# Substitutions in a minibinder against GrpE

The target is protein GrpE from Methanomicrobia.

Target sequence: MPVLDSLDQAAKHVEGMEKVRNQLLDVLRTEGLSPIEATGEKFDPYKHEALMMVESDEDEEGTVAEEVQRGYALNSKVIRFSKVLVSKKP

Starting binder sequence: SEPEARRAVRREIARYQRGVLRLLDELEEKRGSGSSERVRNQYRDLKQAIRDFFESLRDAGLEDAKKVFKALQESDLIDILRLALRN

Here is the predicted structure of the unmutated complex.
């Protein structure tokens, strides 16, 4: 089954891609760039841009239900808001 | 044909790699001036990791290379580099 064992080759390359991306983020973090926390956080208009509200029985109203686009801060200044979906009660 | 498709995919991967490395060189130049030896080493090591990854991808089977390259194009790698360069 050696040839069939190589069917996971694409998964290994995707892992390699993610390692490169994480290494880039590590370099940029040293220079003051950091991702903005979003999913599961309370909506914060200084960090997040709400694209729309979504109904949820499980989340408290005003909780970020989903991150659509990652935001970033540079030296504690928000340079791009996270674009998010925000919970509301049905 | 398959040989033509393979060559086309490898050309696109090479173009993408050159773009990533060019953006990273610009970033290092913009932000690395006056940086510590540790930061310079981080950029060097990252560039080498990028070269190794793309070399490995070019040696992958055609279908695997296409799948991974699509995932790479859909990733935020270039987006992060451009965001860092603008700020």
């Amino acid at each position: 089954m050696p040839v069939l064992d190589s069917l996971d080759q694409a998964a290994k390359h995707v892992e390699g891609m993610e390692k490169v991306r994480n290494q880039l983020l590590d370099v940029l973090r040293t220079e003051g760039l950091s991702p903005i926390e979003a999913t599961g956080e309370k909506f914060d208009p200084y960090k997040h841009e709400a694209l729309m509200m979504v109904e949820s029985d499980e989340d408290e109203e005003g909780t970020v239900a989903e991150e659509v686009q990652r935001g970033y801060a540079l030296n504690s200044k928000v340079i791009r808001f996270s674009k998010v979906l925000v919970s509301k009660k049905p | 044909s398959e040989p033509e498709a393979r060559r086309a995919v490898r050309r696109e991967i090479a173009r993408y790699q050159r773009g990533v490395l060019r953006l990273l060189d610009e970033l290092e130049e913009k932000r690395g001036s006056g940086s510590s030896e540790r930061v310079r080493n981080q950029y060097r090591d990252l560039k080498q990791a990028i070269r190794d990854f793309f070399e490995s991808l070019r040696d992958a089977g055609l279908e695997d290379a296409k799948k991974v390259f699509k995932a790479l194009q859909e990733s935020d790698l270039i987006d992060i580099l451009r965001l860092a360069l603008r700020n």

All structures and binding outcomes here are computed predictions, not measurements.

## Design 1

In the p.Leu24His, p.Gln42Phe and p.Ser56Ala variant, predicted binding is far weaker than in the starting binder, which remains the current lead. Binder Gln42 and Ser56 hydrogen-bond to target Thr30 and His13, respectively, as their replacements' side chains cannot. The variant cannot be placed reliably, so the cause stays uncertain.

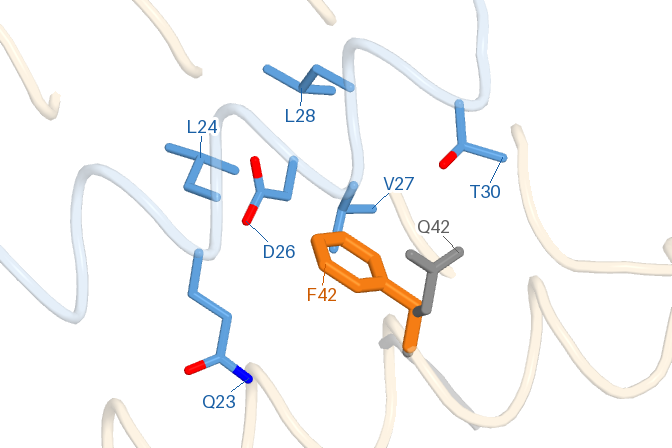
Substitution p.Gln42Phe overlaid on the earlier pose (old side chain gray, new orange), near target Val27 and Thr30 (blue). Each close-up shows one of several predicted models, with close polar atoms joined by dashes; the text goes by what most predictions agree on, which may be fewer bonds.

## Design 2

The binder is modified through p.Val20Phe, p.Phe53Tyr and p.Leu77Val, and its predicted affinity rises. Binder Phe20 reaches target Val20 and Leu24, where valine makes no lasting contact. Binder Tyr53 keeps the ring's packing against target Gly16, Met17 and Val20 and adds a hydrogen bond to the His13 backbone, while binder Val77 rests against target Arg21. Any of these may contribute, and all three pass into the current lead.

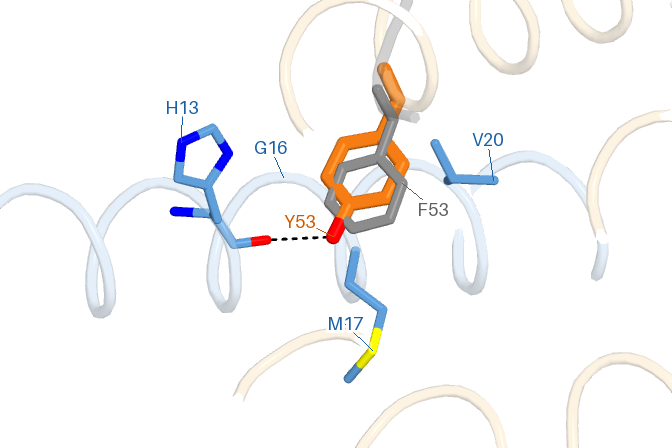
Substitution p.Phe53Tyr with target His13, Gly16, Met17 and Val20.

## Design 3

For p.Leu24Arg, p.Leu57Ala and p.Asp64Asn, the computed verdict is a large loss. In the current lead, Leu57 lies against target His13, and binder Asp64 hydrogen-bonds to target Ser6. Disturbing these contacts may matter, but no dependable complex emerges to show it.

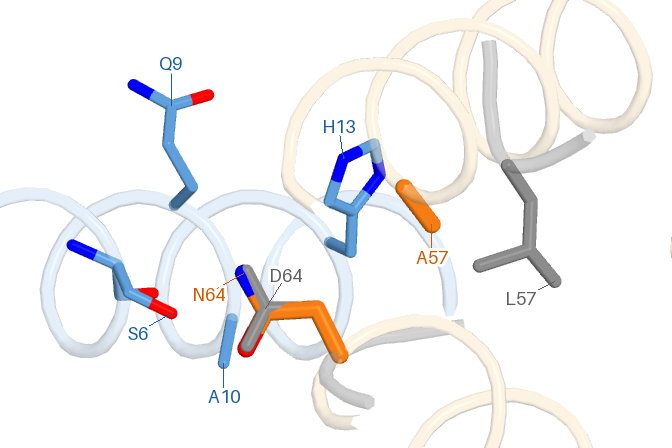
Substitutions p.Asp64Asn and p.Leu57Ala overlaid on the earlier pose, near target Ser6, Ala10 and His13.

## Design 4

The predicted effect of p.Leu46Phe, p.Ala71Glu and p.Ile80Tyr on binding is strongly negative. Binder Leu46 and Ile80 normally meet a largely nonpolar surface including target Leu24 and Leu25. Bulkier rings, or a charge near target Met17, may fit poorly, although the variant's placement is unresolved.

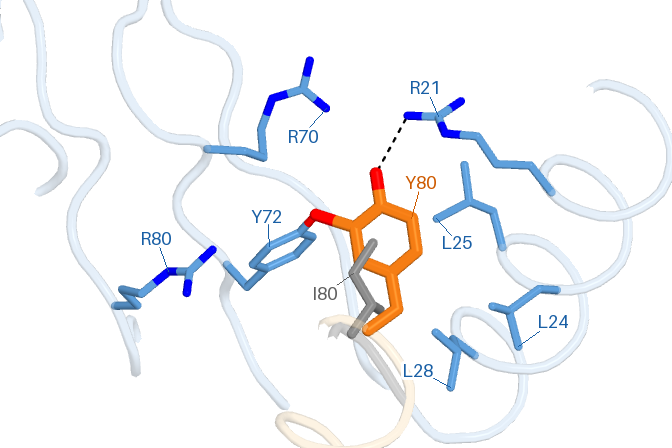
Substitution p.Ile80Tyr with target Leu24, Leu25 and Tyr72.

## Design 5

In the p.Tyr43Phe, p.Leu46Lys and p.Leu72Ala variant, modelled binding is much weaker than in the current lead. Without its hydroxyl, binder residue 43 loses the hydrogen bond to target Glu31. Binder Lys46 gives up target Leu24 and brings charge to a hydrophobic patch, whereas binder Ala72 still meets target Met17. The first two substitutions seem the likelier causes.

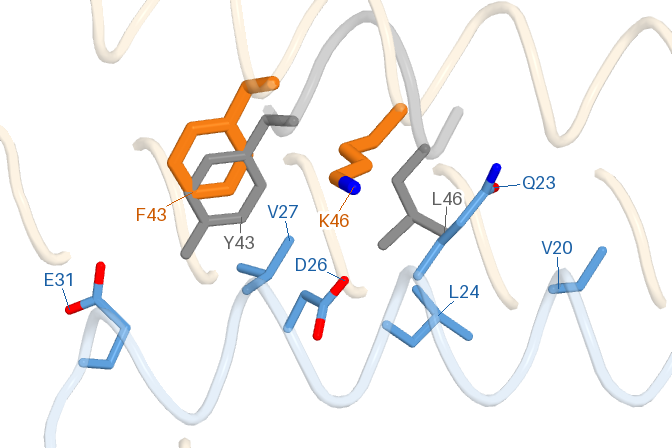
Substitutions p.Leu46Lys and p.Tyr43Phe with target Leu24, Val27 and Glu31.

## Design 6

With p.Ala84Glu alone, predicted affinity falls sharply. Ala84, on the binder's fourth helix, just grazes target Leu28, Leu74 and Ile79. No trustworthy arrangement is found for glutamate, whose charge is probably costly to bury among these nonpolar residues.

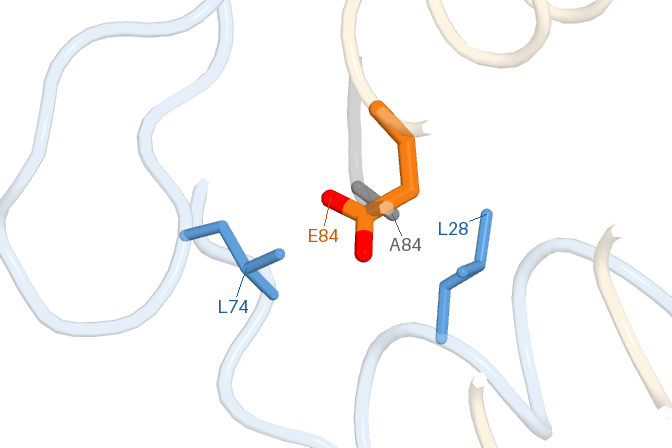
Substitution p.Ala84Glu with target Leu28 and Leu74.

## Design 7

For p.Leu72Gly, p.Asp76Asn and p.Val77Thr, the prediction is a large loss. Neutral Asn76 in the binder forfeits aspartate's salt bridges to target Arg21 and Arg80, although binder Thr77 still contacts that Arg21. Binder Gly72 scarcely reaches target Met17 and may also loosen its own helix.

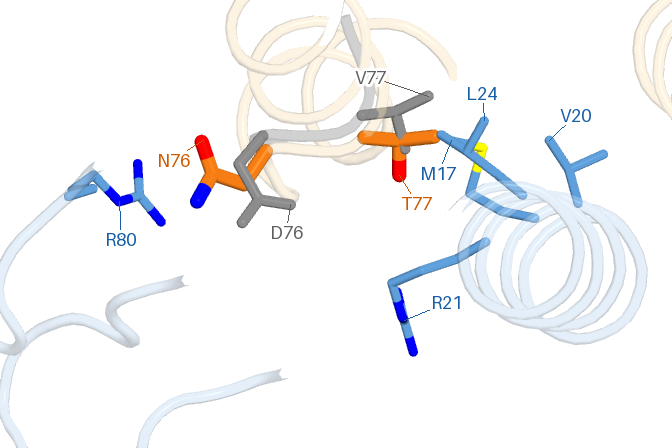
Substitutions p.Val77Thr and p.Asp76Asn with target Arg21 and Arg80.

## Design 8

The computed effect of p.Arg31His, p.Tyr53Thr and p.Asn87Phe is negative. Binder His31 preserves contact with target Glu31, but binder Thr53 and Phe87 lose the hydrogen bonds to the target's His13 backbone and Lys77, respectively. Removing the tyrosine is a plausible cause, though not an isolated one.

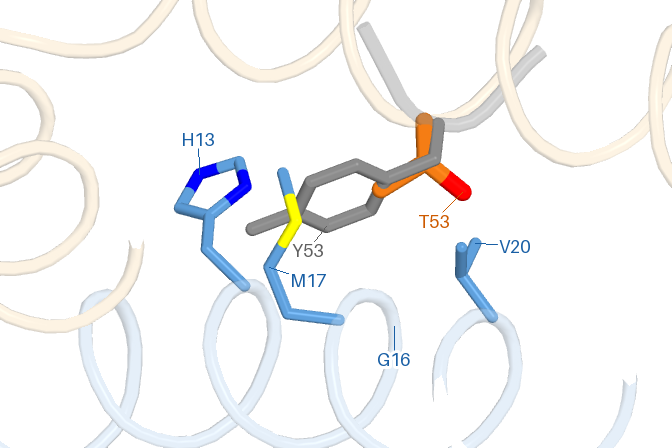
Substitution p.Tyr53Thr with target His13, Gly16, Met17 and Val20.

## Design 9

In the p.Asp79Glu variant, predicted binding is stronger than in the current lead. There, binder Asp79 has no stable partner, whereas Glu79 forms a salt bridge with target Arg80. The extra methylene presumably brings the same charge within easier reach. This design becomes the current lead.

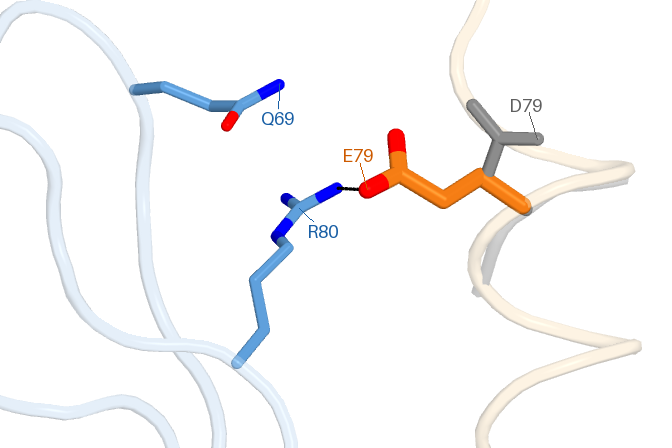
Substitution p.Asp79Glu with target Gln69 and Arg80.

## Design 10

The binder is modified through p.Asp76Gly, and its expected affinity drops steeply. Both salt bridges from binder Asp76, to target Arg21 and Arg80, disappear, as does the one from binder Glu79. The aspartate appears to anchor this charged cluster, though glycine's flexibility may add to the damage.

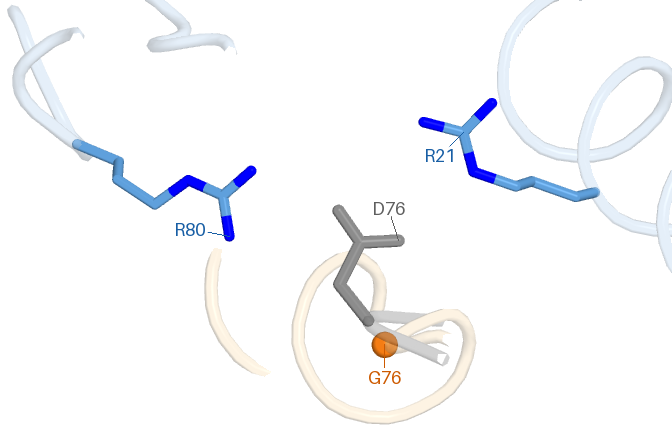
Substitution p.Asp76Gly with target Arg21 and Arg80.

## Design 11

For p.Asn87Val, the computed verdict is neutral. The binder's last residue trades a hydrogen bond to target Lys77 and contact with Ile79 for packing against target Leu74 and Lys77. The exchange seems roughly even, and the current lead keeps Asn87.

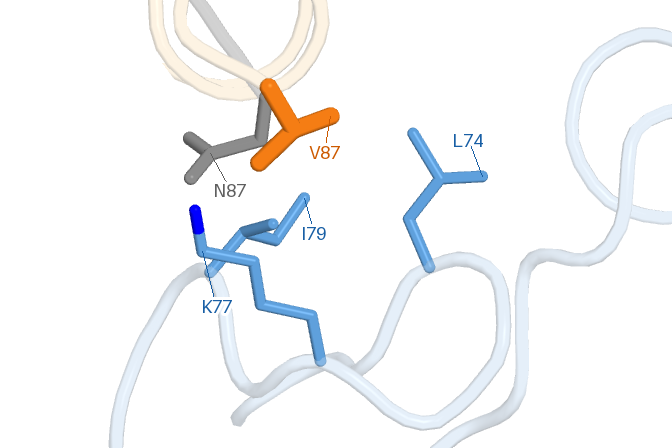
Substitution p.Asn87Val with target Leu74, Lys77 and Ile79.

## Design 12

The modelled effect of p.Leu46Phe is strongly negative. The ring retains leucine's contacts with target Gln23, Leu24 and Val27 and adds Val20. Yet nearby binder Gln42 and Tyr43 lose packing against target Thr30 and Glu31, suggesting that the added bulk unsettles the binder's second helix.

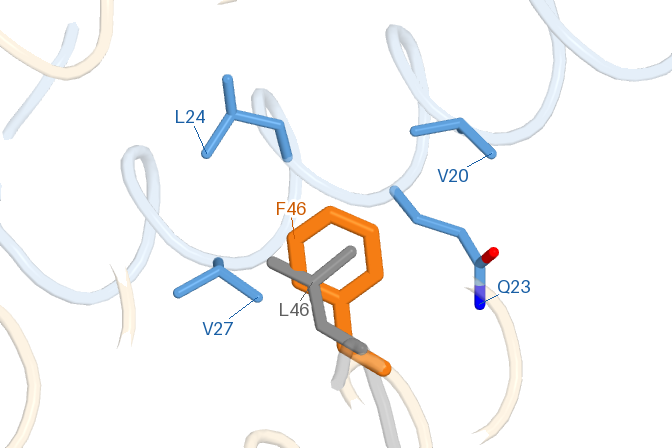
Substitution p.Leu46Phe with target Val20, Gln23, Leu24 and Val27.

## Design 13

In the p.Gln42Thr, p.Tyr43Met and p.Tyr53Trp variant, predicted binding is far weaker than in the current lead. Binder Thr42 and Met43 lack their predecessors' hydrogen bonds to target Thr30 and Glu31. Binder Trp53 keeps the bond to the target's His13 backbone, so suspicion falls mainly on the other two.

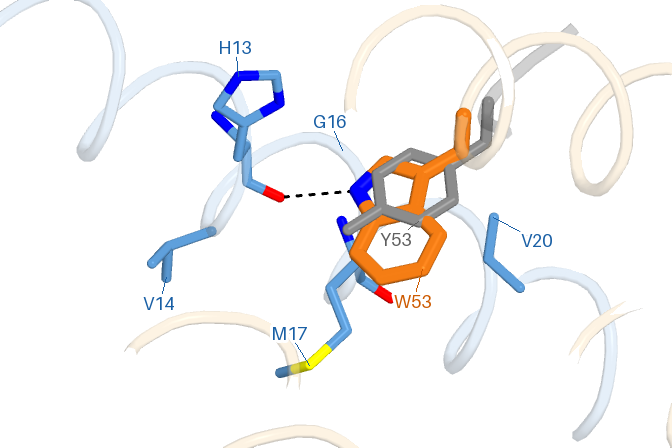
Substitution p.Tyr53Trp with target His13, Gly16, Met17 and Val20.

## Design 14

With p.Pro3Ala, p.Ala49Ser and p.Leu72Ala, predicted affinity holds about steady. Binder position 3 has no persistent contact either way, binder Ser49 gains a hydrogen bond to target Gln23, and binder Ala72 still meets target Met17. Small gains and losses may cancel, and none of these substitutions is retained.

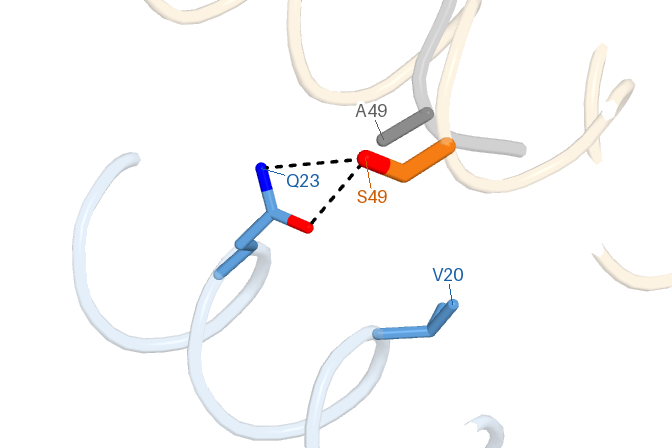
Substitution p.Ala49Ser with target Val20 and Gln23.

## Design 15

For p.Arg38Gln, p.Tyr43Met and p.Ala60Ser, the prediction is a loss. Binder residue 38 stays peripheral, and binder Ser60 gains contact with target His13. Binder Met43 only brushes target Val27 and loses tyrosine's hydrogen bond to target Glu31, making it the likeliest cause.

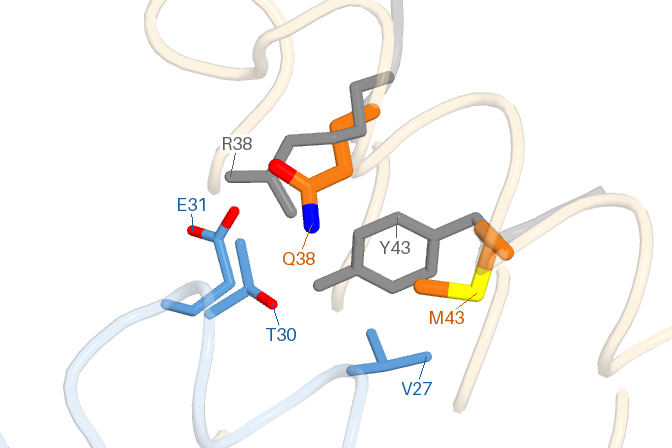
Substitutions p.Tyr43Met and p.Arg38Gln with target Val27, Thr30 and Glu31.

## Design 16

The expected effect of p.Ala84Leu on binding is negative. Leucine engages target Leu28 and Leu74 more fully than alanine, but binder Ile80 loses target Leu25, and binder Asn87 its bond to target Lys77. Even a nonpolar side chain may be too large here.

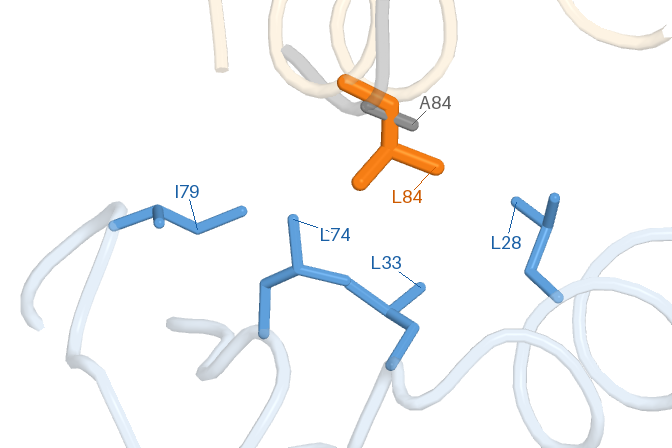
Substitution p.Ala84Leu with target Leu28, Leu74 and Ile79.

## Design 17

In the p.Leu57Ser variant, computed binding is weaker than in the current lead. The short, polar serine hardly reaches target His13, which leucine covers, and binder Asp76 loses its bridge to target Arg21. Both losses could contribute.

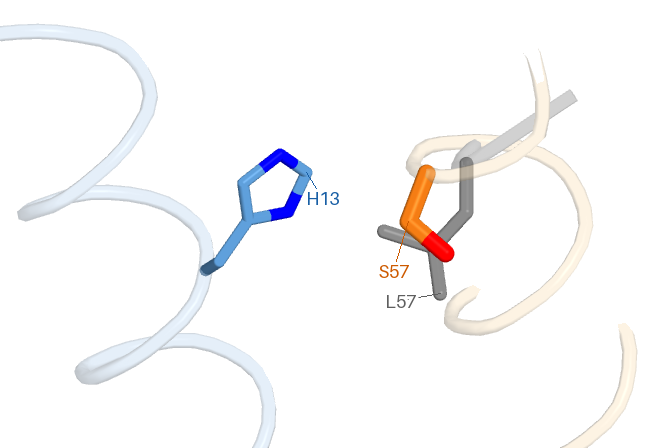
Substitution p.Leu57Ser with target His13.

## Design 18

The binder is modified through p.Phe20Glu, and its predicted affinity falls. Glutamate abandons the ring's contact with target Val20 and only skims target Leu24. A carboxylate probably suits this hydrophobic face poorly.

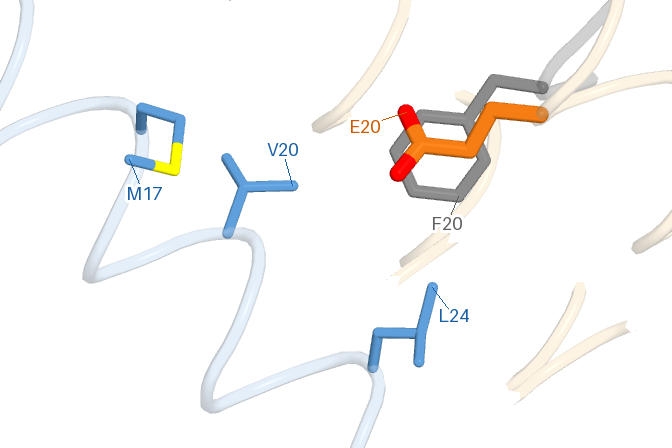
Substitution p.Phe20Glu with target Met17, Val20 and Leu24.

## What the predictions favor

The best binder is design 9, which carries p.Val20Phe, p.Phe53Tyr, p.Leu77Val and p.Asp79Glu. Its interface is modelled with confidence, and its predicted binding is far better than the starting binder's.

Final sequence: SEPEARRAVRREIARYQRGFLRLLDELEEKRGSGSSERVRNQYRDLKQAIRDYFESLRDAGLEDAKKVFKALQESDVIEILRLALRN

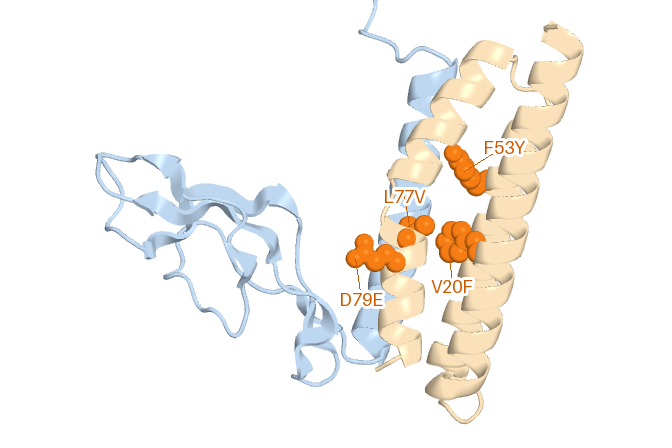
The final complex, with the target pale blue, the binder pale orange and the substituted side chains as orange spheres.

The predictions favor closely fitted nonpolar side chains along the target helix from His13 to Leu28: binder Phe20, Leu46 and Leu57, with a small Ala84. Beside this strip, binder Asp76 and the longer Glu79 supply acidic partners, the first for target Arg21 and both for target Arg80. Hydrogen bonds from binder Gln42, Tyr43 and Tyr53 also appear worth keeping, although that evidence comes only from combined substitutions.

Binder position 87 tolerates valine, and position 72 may tolerate alanine. The predictions disfavor glutamate at binder positions 20 and 84, extra bulk at 46 or 84, a small polar residue at 57, and loss of the acid at 76.